The target was a chromo domain-containing protein from Agaricomycetes.

Target sequence: MRPPPDLFNGEEEYKVEVIVGHKTTQGGIRYQIKWKGYSSAENTWEPESALIPNAKEILQQYKKAKKLQ

Starting nanobody (VHH), numbered sequentially along the chain: DVQLVESGGGLVQPGGSLRLSCAASGDTSNIRKMGWYRQAPGKQRELVATINGFGETYYADSVKGRFTISRDNAKNTVYLQMNSLRPEDTAVYYCNAQVLGEGLTMRKYWGQGTLVTVSS

The two are predicted to dock like this:
Amino acid sequence: MRPPPDLFNGEEEYKVEVIVGHKTTQGGIRYQIKWKGYSSAENTWEPESALIPNAKEILQQYKKAKKLQ
Amino acid sequence: DVQLVESGGGLVQPGGSLRLSCAASGDTSNIRKMGWYRQAPGKQRELVATINGFGETYYADSVKGRFTISRDNAKNTVYLQMNSLRPEDTAVYYCNAQVLGEGLTMRKYWGQGTLVTVSS
Repeated sequence: MRPPPDLFNGEEEYKVEVIVGHKTTQGGIRYQIKWKGYSSAENTWEPESALIPNAKEILQQYKKAKKLQ
Repeated sequence: DVQLVESGGGLVQPGGSLRLSCAASGDTSNIRKMGWYRQAPGKQRELVATINGFGETYYADSVKGRFTISRDNAKNTVYLQMNSLRPEDTAVYYCNAQVLGEGLTMRKYWGQGTLVTVSS
């Protein structure tokens, strides 16, 4: 866990650890992201378009394992 | 950037209630989750509650059934209703926003904190 928020807002970035799930929303399929170094309570749901530029291999392996198109 | 402003802290007797507010402003379009953390003196910061854009919530076990997070359906404002307060809830409460950044990164933004003191 990081120290209190009197530190640099917005300058600390968290990298993807793993994709842990998916769901279909009105705006399309979303992937649940576990962020490196943080608890699962801090996971977020991200659209495919957010994953393609920087995590395409992780996404494709997840889709293959779950038999998604 | 995102700016967060908390309000609502104060001194309250055990068993009492307080309602915290946090308003987000600035570049708010990529906020994925907002929530509350707290830190008591000499202790590590802990997650208290979160709410995402789908209305899904999370609560730490220590506050389940006593605290309720909610958000204004028209604004980037979240609230923490704190009921049945106990001395161990005494802490500085920080609003947090998780914002998706470039390169598939998650950025956290923090408020300045609001002190809640539960004491007889």

All complexes were modelled, and every binding outcome was predicted from them rather than measured.

The first candidate, T105I in CDR3, left the nanobody an equally good binder by prediction. Threonine had rested against target E13, and isoleucine reached target K15 as well. Elsewhere, binder L104 picked up target N54 while binder L100 lost target E46. These exchanges brought no net benefit, and the starting design remained the incumbent.

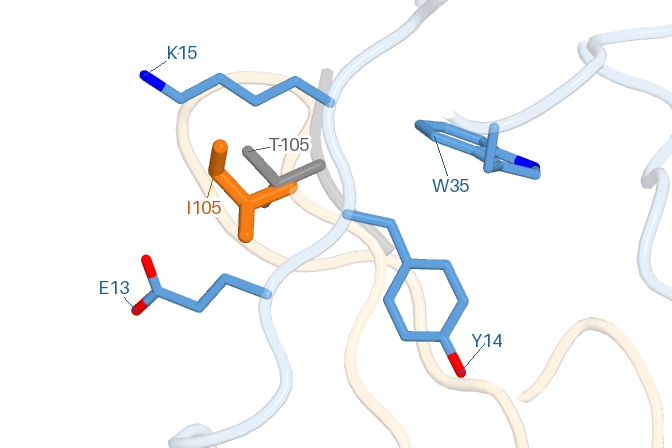
T105I beside target E13, Y14, K15 and W35, with the old side chain in gray, the new one in orange and target residues in blue. Each close-up shows one of several predicted models, with close polar atoms joined by dashes; the text counts only contacts that most of the models share.

In the modelling, the CDR3 replacement L104Y appeared to compromise binding. Leucine had lain against a hydrophobic patch formed by target V16, W35, A50 and L51, whereas the tyrosine candidate could not be placed reliably. A larger ring with a polar tip may have been hard to accommodate there, and it was not kept.

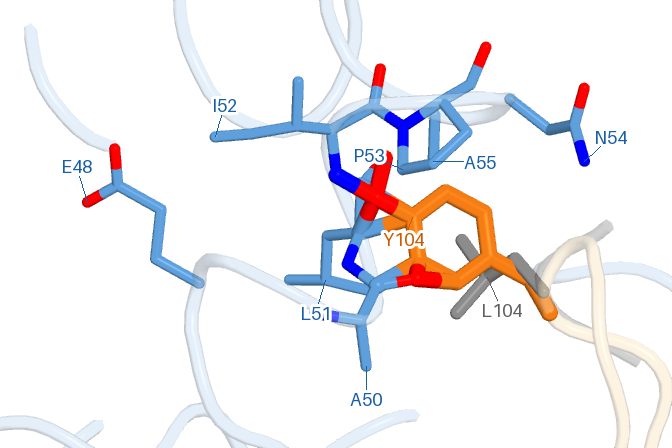
L104Y with target A50, L51, N54 and their neighbours.

The F54W candidate, in CDR2, was expected to bind about as well as the incumbent. Phenylalanine had touched target T25 and W45; tryptophan kept W45 and traded T25 for target R30. Either aromatic ring seemed able to cover this surface, and F54 stayed.

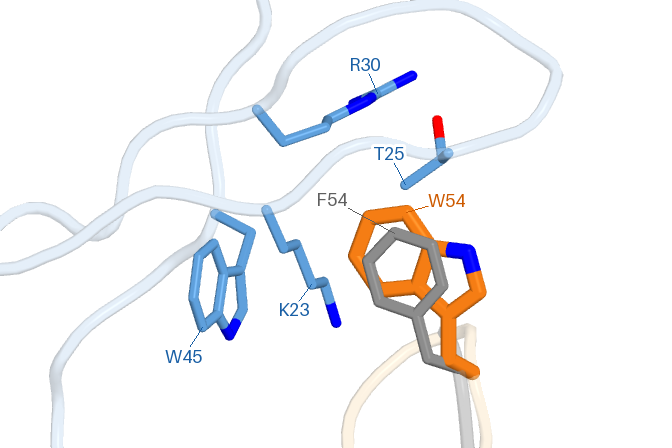
F54W near target K23, T25, R30 and W45.

With L104A, the complex was predicted to form far more readily. Alanine retained target L51 but gave up V16, W35 and A50, and binder L100 lost target E46, so the contacts alone did not explain the gain. Taken with the tyrosine result, it suggested that bulk at 104 hindered the seating of CDR3. This candidate became the incumbent.

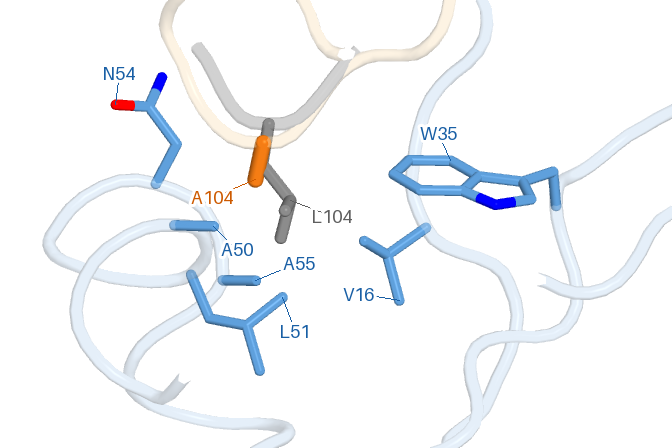
L104A among target V16, W35, A50 and L51.

The computed effect of T105I, now on top of L104A, was a large reduction in target engagement. Isoleucine again added target K15 to the E13 contact. Binder Q98 stopped packing against target E42, while binder R32 moved away from the like charge of target R30. These shifts did not clearly account for the loss, but a previously neutral replacement had become costly in a new background. T105 was retained.

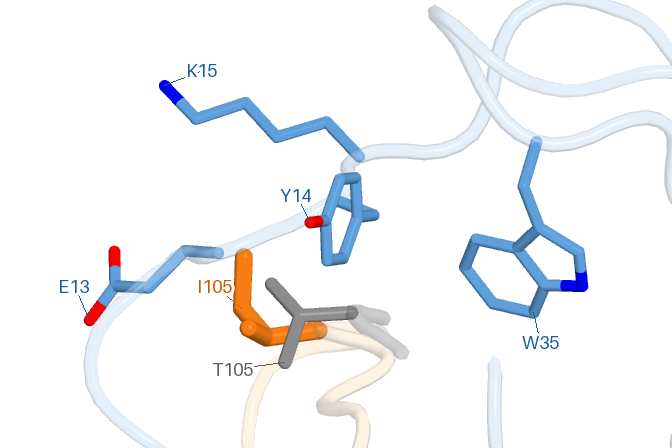
T105I alongside target E13, Y14, K15 and W35.

Comparing R107Y in CDR3 with the incumbent gave a large predicted advantage to the incumbent. Arginine had formed a salt bridge with target E13 and a hydrogen bond to the backbone of target G10; tyrosine only grazed target E12. Binder T105 gained a hydrogen bond to target K15, but binder Q98 and A104 lost their packing against target E42 and L51, respectively. This acidic stretch probably favored a positive side chain.

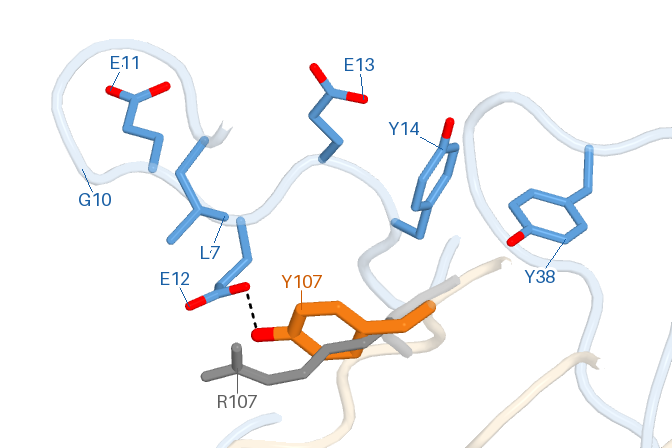
R107Y with target G10, E11, E12 and E13.

E56Y, in CDR2, left the nanobody a much weaker predicted binder. Glutamate had made a salt bridge with target K23 and a hydrogen bond to target W45. With tyrosine, the model found no dependable arrangement, plausibly because a neutral ring could not replace the charge pairing. The incumbent stood.

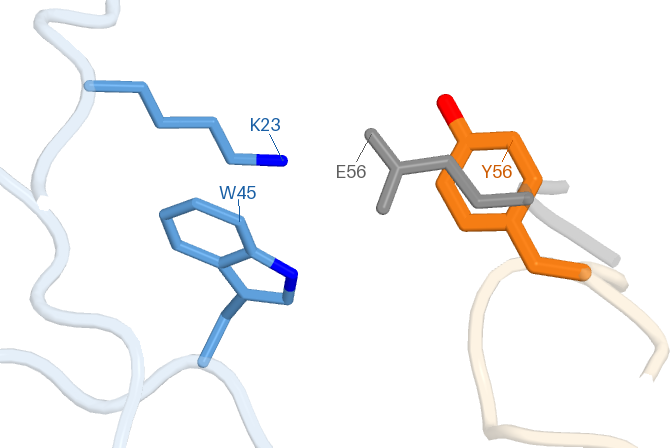
E56Y next to target K23 and W45.

By prediction, L100T in CDR3 appeared to weaken binding. Leucine had packed against target W35 and A50; threonine kept W35 and hydrogen-bonded to target E46. Further along the loop, binder K108 lost its backbone hydrogen bond with target G10, and binder Y109 shifted from target N9 and G10 to E11. The new polar contact apparently did not repay the lost hydrophobic cover and these rearrangements, so L100 stayed.

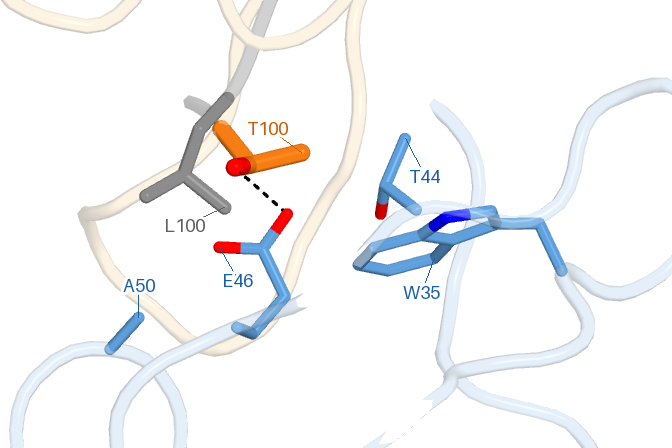
L100T among target W35, T44, E46 and A50.

The R32P candidate, in CDR1, was expected to bind far less tightly than the incumbent. Arginine had lain against target T44 and E46, forming a salt bridge with the latter, and the proline candidate had no trustworthy placement. Proline removes the charge and also constrains the backbone, and either could have mattered. It was set aside.

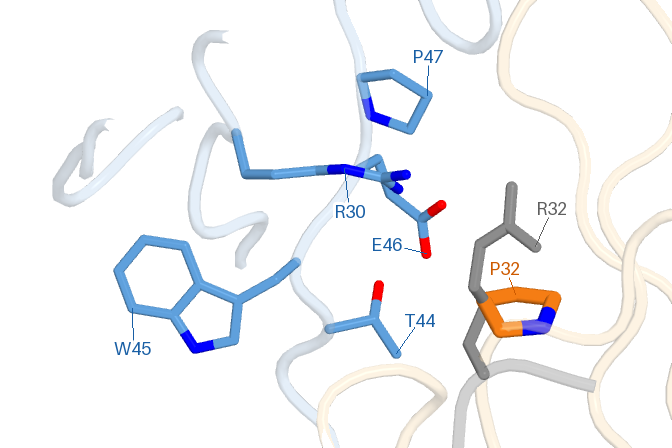
R32P near target R30, T44, W45 and E46.

With E102M in CDR3, the modelled complex formed about as readily as before. Glutamate had made no lasting contact, and methionine merely brushed target E13, while binder L100 regained target E46. The position seemed peripheral enough to tolerate either a charged or a nonpolar side chain. The incumbent was unchanged.

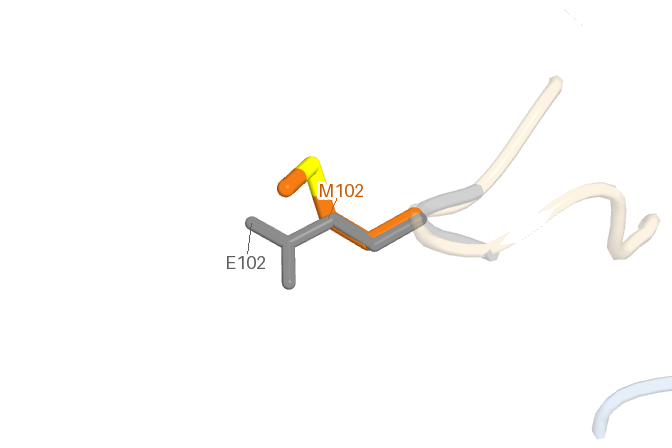
E102M, with no target residue close enough to be drawn.

The effect of K108R, also in CDR3, was predicted engagement comparable to the incumbent's. Arginine preserved lysine's salt bridge with target E42, its packing against target Y38 and the backbone hydrogen bond with target G10. It added a hydrogen bond to Y38, and binder K33 came against E42. Either cation apparently met the need here, and K108 was retained.

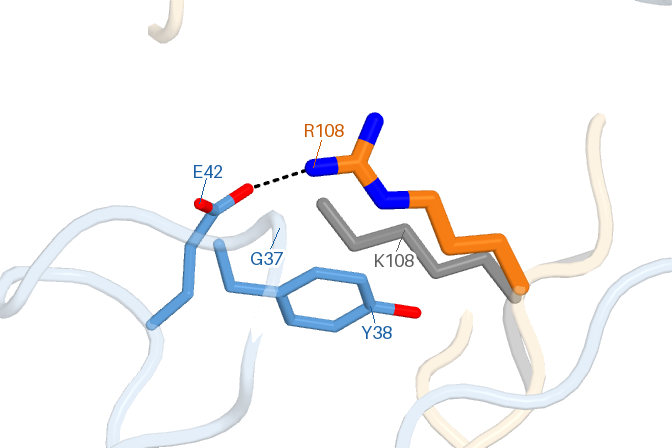
K108R beside target G37, Y38 and E42.

Setting N52L in CDR2 against the incumbent, the prediction strongly favored the incumbent. Asparagine had only skimmed target W45, yet the leucine candidate could not be positioned with confidence. So faint a contact did not explain the loss; a small polar residue may have been needed to support the loop's shape.

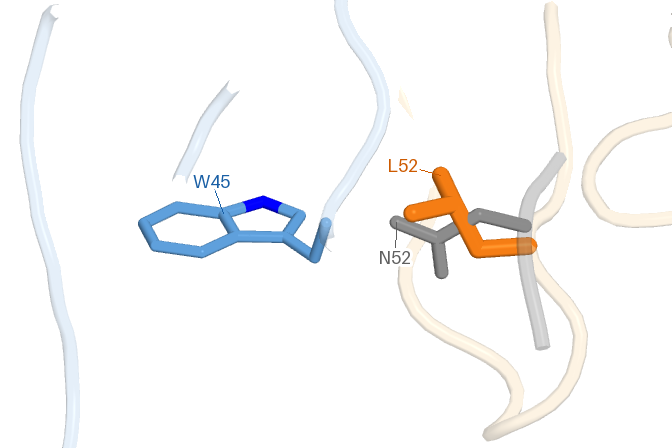
N52L next to target W45.

R32N left the nanobody a far weaker binder in the prediction, with no well-defined complex, and was dropped. Asparagine lacks proline's backbone restriction, but it is short and neutral. That both replacements fared badly pointed to arginine's reach and its salt bridge with target E46 as the likely requirement.

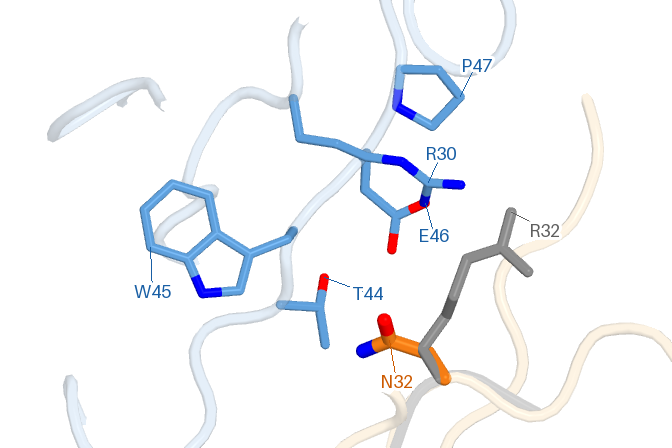
R32N laid onto the earlier design's pose, with target R30, T44, W45 and E46.

In the modelling, E56A appeared to compromise binding severely. Alanine could supply neither the salt bridge to target K23 nor the hydrogen bond to target W45, and its binding geometry was uncertain. Since a small replacement suffered just as the bulky tyrosine had, the missing carboxylate was a likelier cause than crowding. E56 stayed.

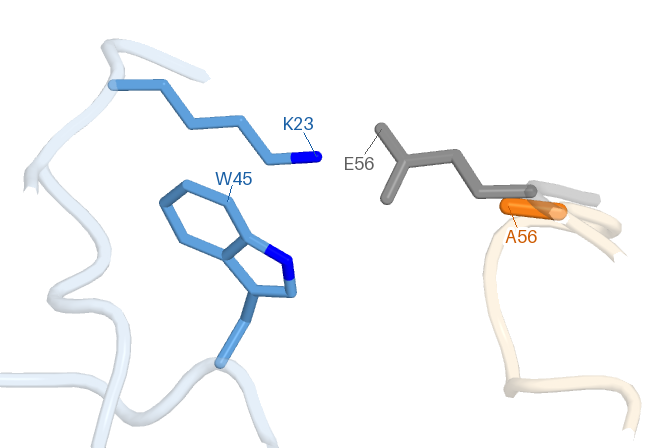
E56A beside target K23 and W45.

The Q98M candidate, in CDR3, was expected to bind more tightly than the incumbent. Glutamine had touched target E42 and hydrogen-bonded to its backbone. Methionine gave up that bond but stayed against E42 and reached target Y38. A flexible, sulfur-containing side chain against an aromatic ring was plausibly worth more than the polar contact. Q98M joined L104A in the new incumbent.

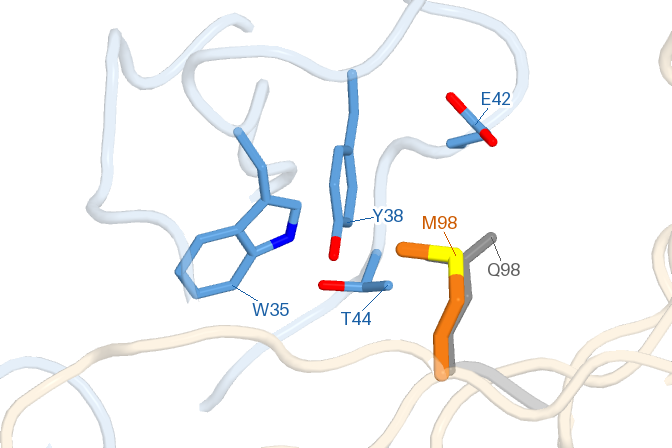
Q98M among target W35, Y38, E42 and T44.

With T105I added to this incumbent, the complex was predicted to form far less readily. Both side chains simply rested on target E13, so the contacts offered no explanation. Isoleucine had now been costly in both backgrounds containing A104, which suggested that the alanine made the loop more sensitive to its neighbour's size or polarity. Threonine was kept.

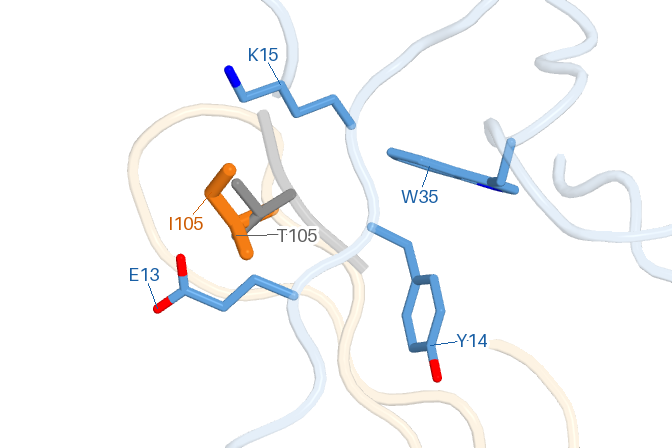
T105I with target E13, Y14, K15 and W35.

The computed effect of F54L was reduced engagement relative to the incumbent. Phenylalanine had by then spanned target T25, R30 and W45, whereas leucine held no persistent contact. Binder E56 also lost its hydrogen bond to W45, and binder R32 moved away from target R30. Given that tryptophan had been tolerated, this surface seemed to call for a broad aromatic face, and F54 remained.

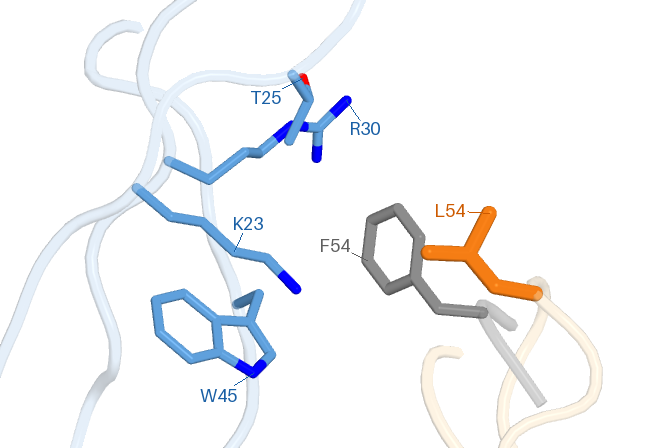
F54L near target K23, T25, R30 and W45.

Between M106F in CDR3 and the incumbent, the predicted advantage lay heavily with the incumbent. Phenylalanine preserved the backbone hydrogen bond with target Y14 and the packing against target W35 and Y38, but lost target T44. Binder M98 also lost Y38, although binder L100 gained target E46. The rigid ring probably fitted among these aromatics less well than methionine and disturbed M98.

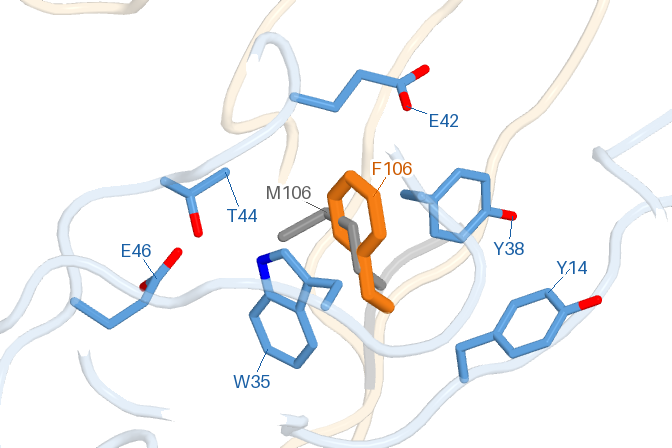
M106F among target Y14, W35, Y38 and T44.

N52D left the nanobody a stronger predicted binder. Aspartate, like asparagine, made only glancing contact with target W45, so no new contact explained the gain. Unlike leucine, it preserved a small polar shape, and its charge may have suited the region around target K23 and R30. The replacement was carried forward.

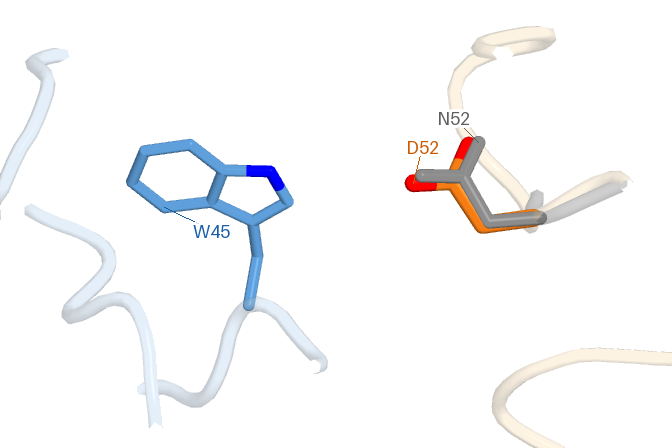
N52D beside target W45.

The best design overall combined N52D, Q98M and L104A. It had a confidently modelled interface and was predicted to bind far better than the starting nanobody.

Final sequence: DVQLVESGGGLVQPGGSLRLSCAASGDTSNIRKMGWYRQAPGKQRELVATIDGFGETYYADSVKGRFTISRDNAKNTVYLQMNSLRPEDTAVYYCNAMVLGEGATMRKYWGQGTLVTVSS

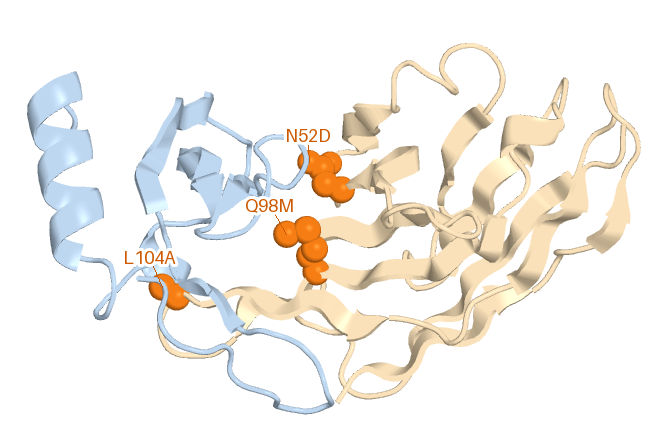
The whole final complex, with the target in pale blue, the binder in pale orange and the side chains that differ from the start as orange spheres.

Against this target, the predictions favored a binder with well-placed complementary charges: R32 for target E46, E56 for target K23, R107 for target E13, and lysine or arginine at 108 for target E42. Every neutral replacement tried at 32, 56 or 107 carried a large penalty. Around target W45, they favored an aromatic ring at binder position 54 and a small polar residue at 52, preferably aspartate. Leucine suited neither position.

Around target W35 and Y38, the predictions favored flexible or aliphatic nonpolar side chains, namely binder M98, L100 and M106, with the backbone of M106 paired to target Y14. Threonine at 100 and phenylalanine at 106 were choices to avoid. Binder position 104 did best when small, and with alanine there, 105 did much better as threonine, which hydrogen-bonded to target E13 in the final model, than as isoleucine. Binder K33, Y37, Y58 and Y109 also contacted the target but were never varied, while 102 tolerated a change. Overall, the predictions favored intact salt bridges, nonpolar cover for the target's aromatics and no added bulk at binder positions 104 to 106.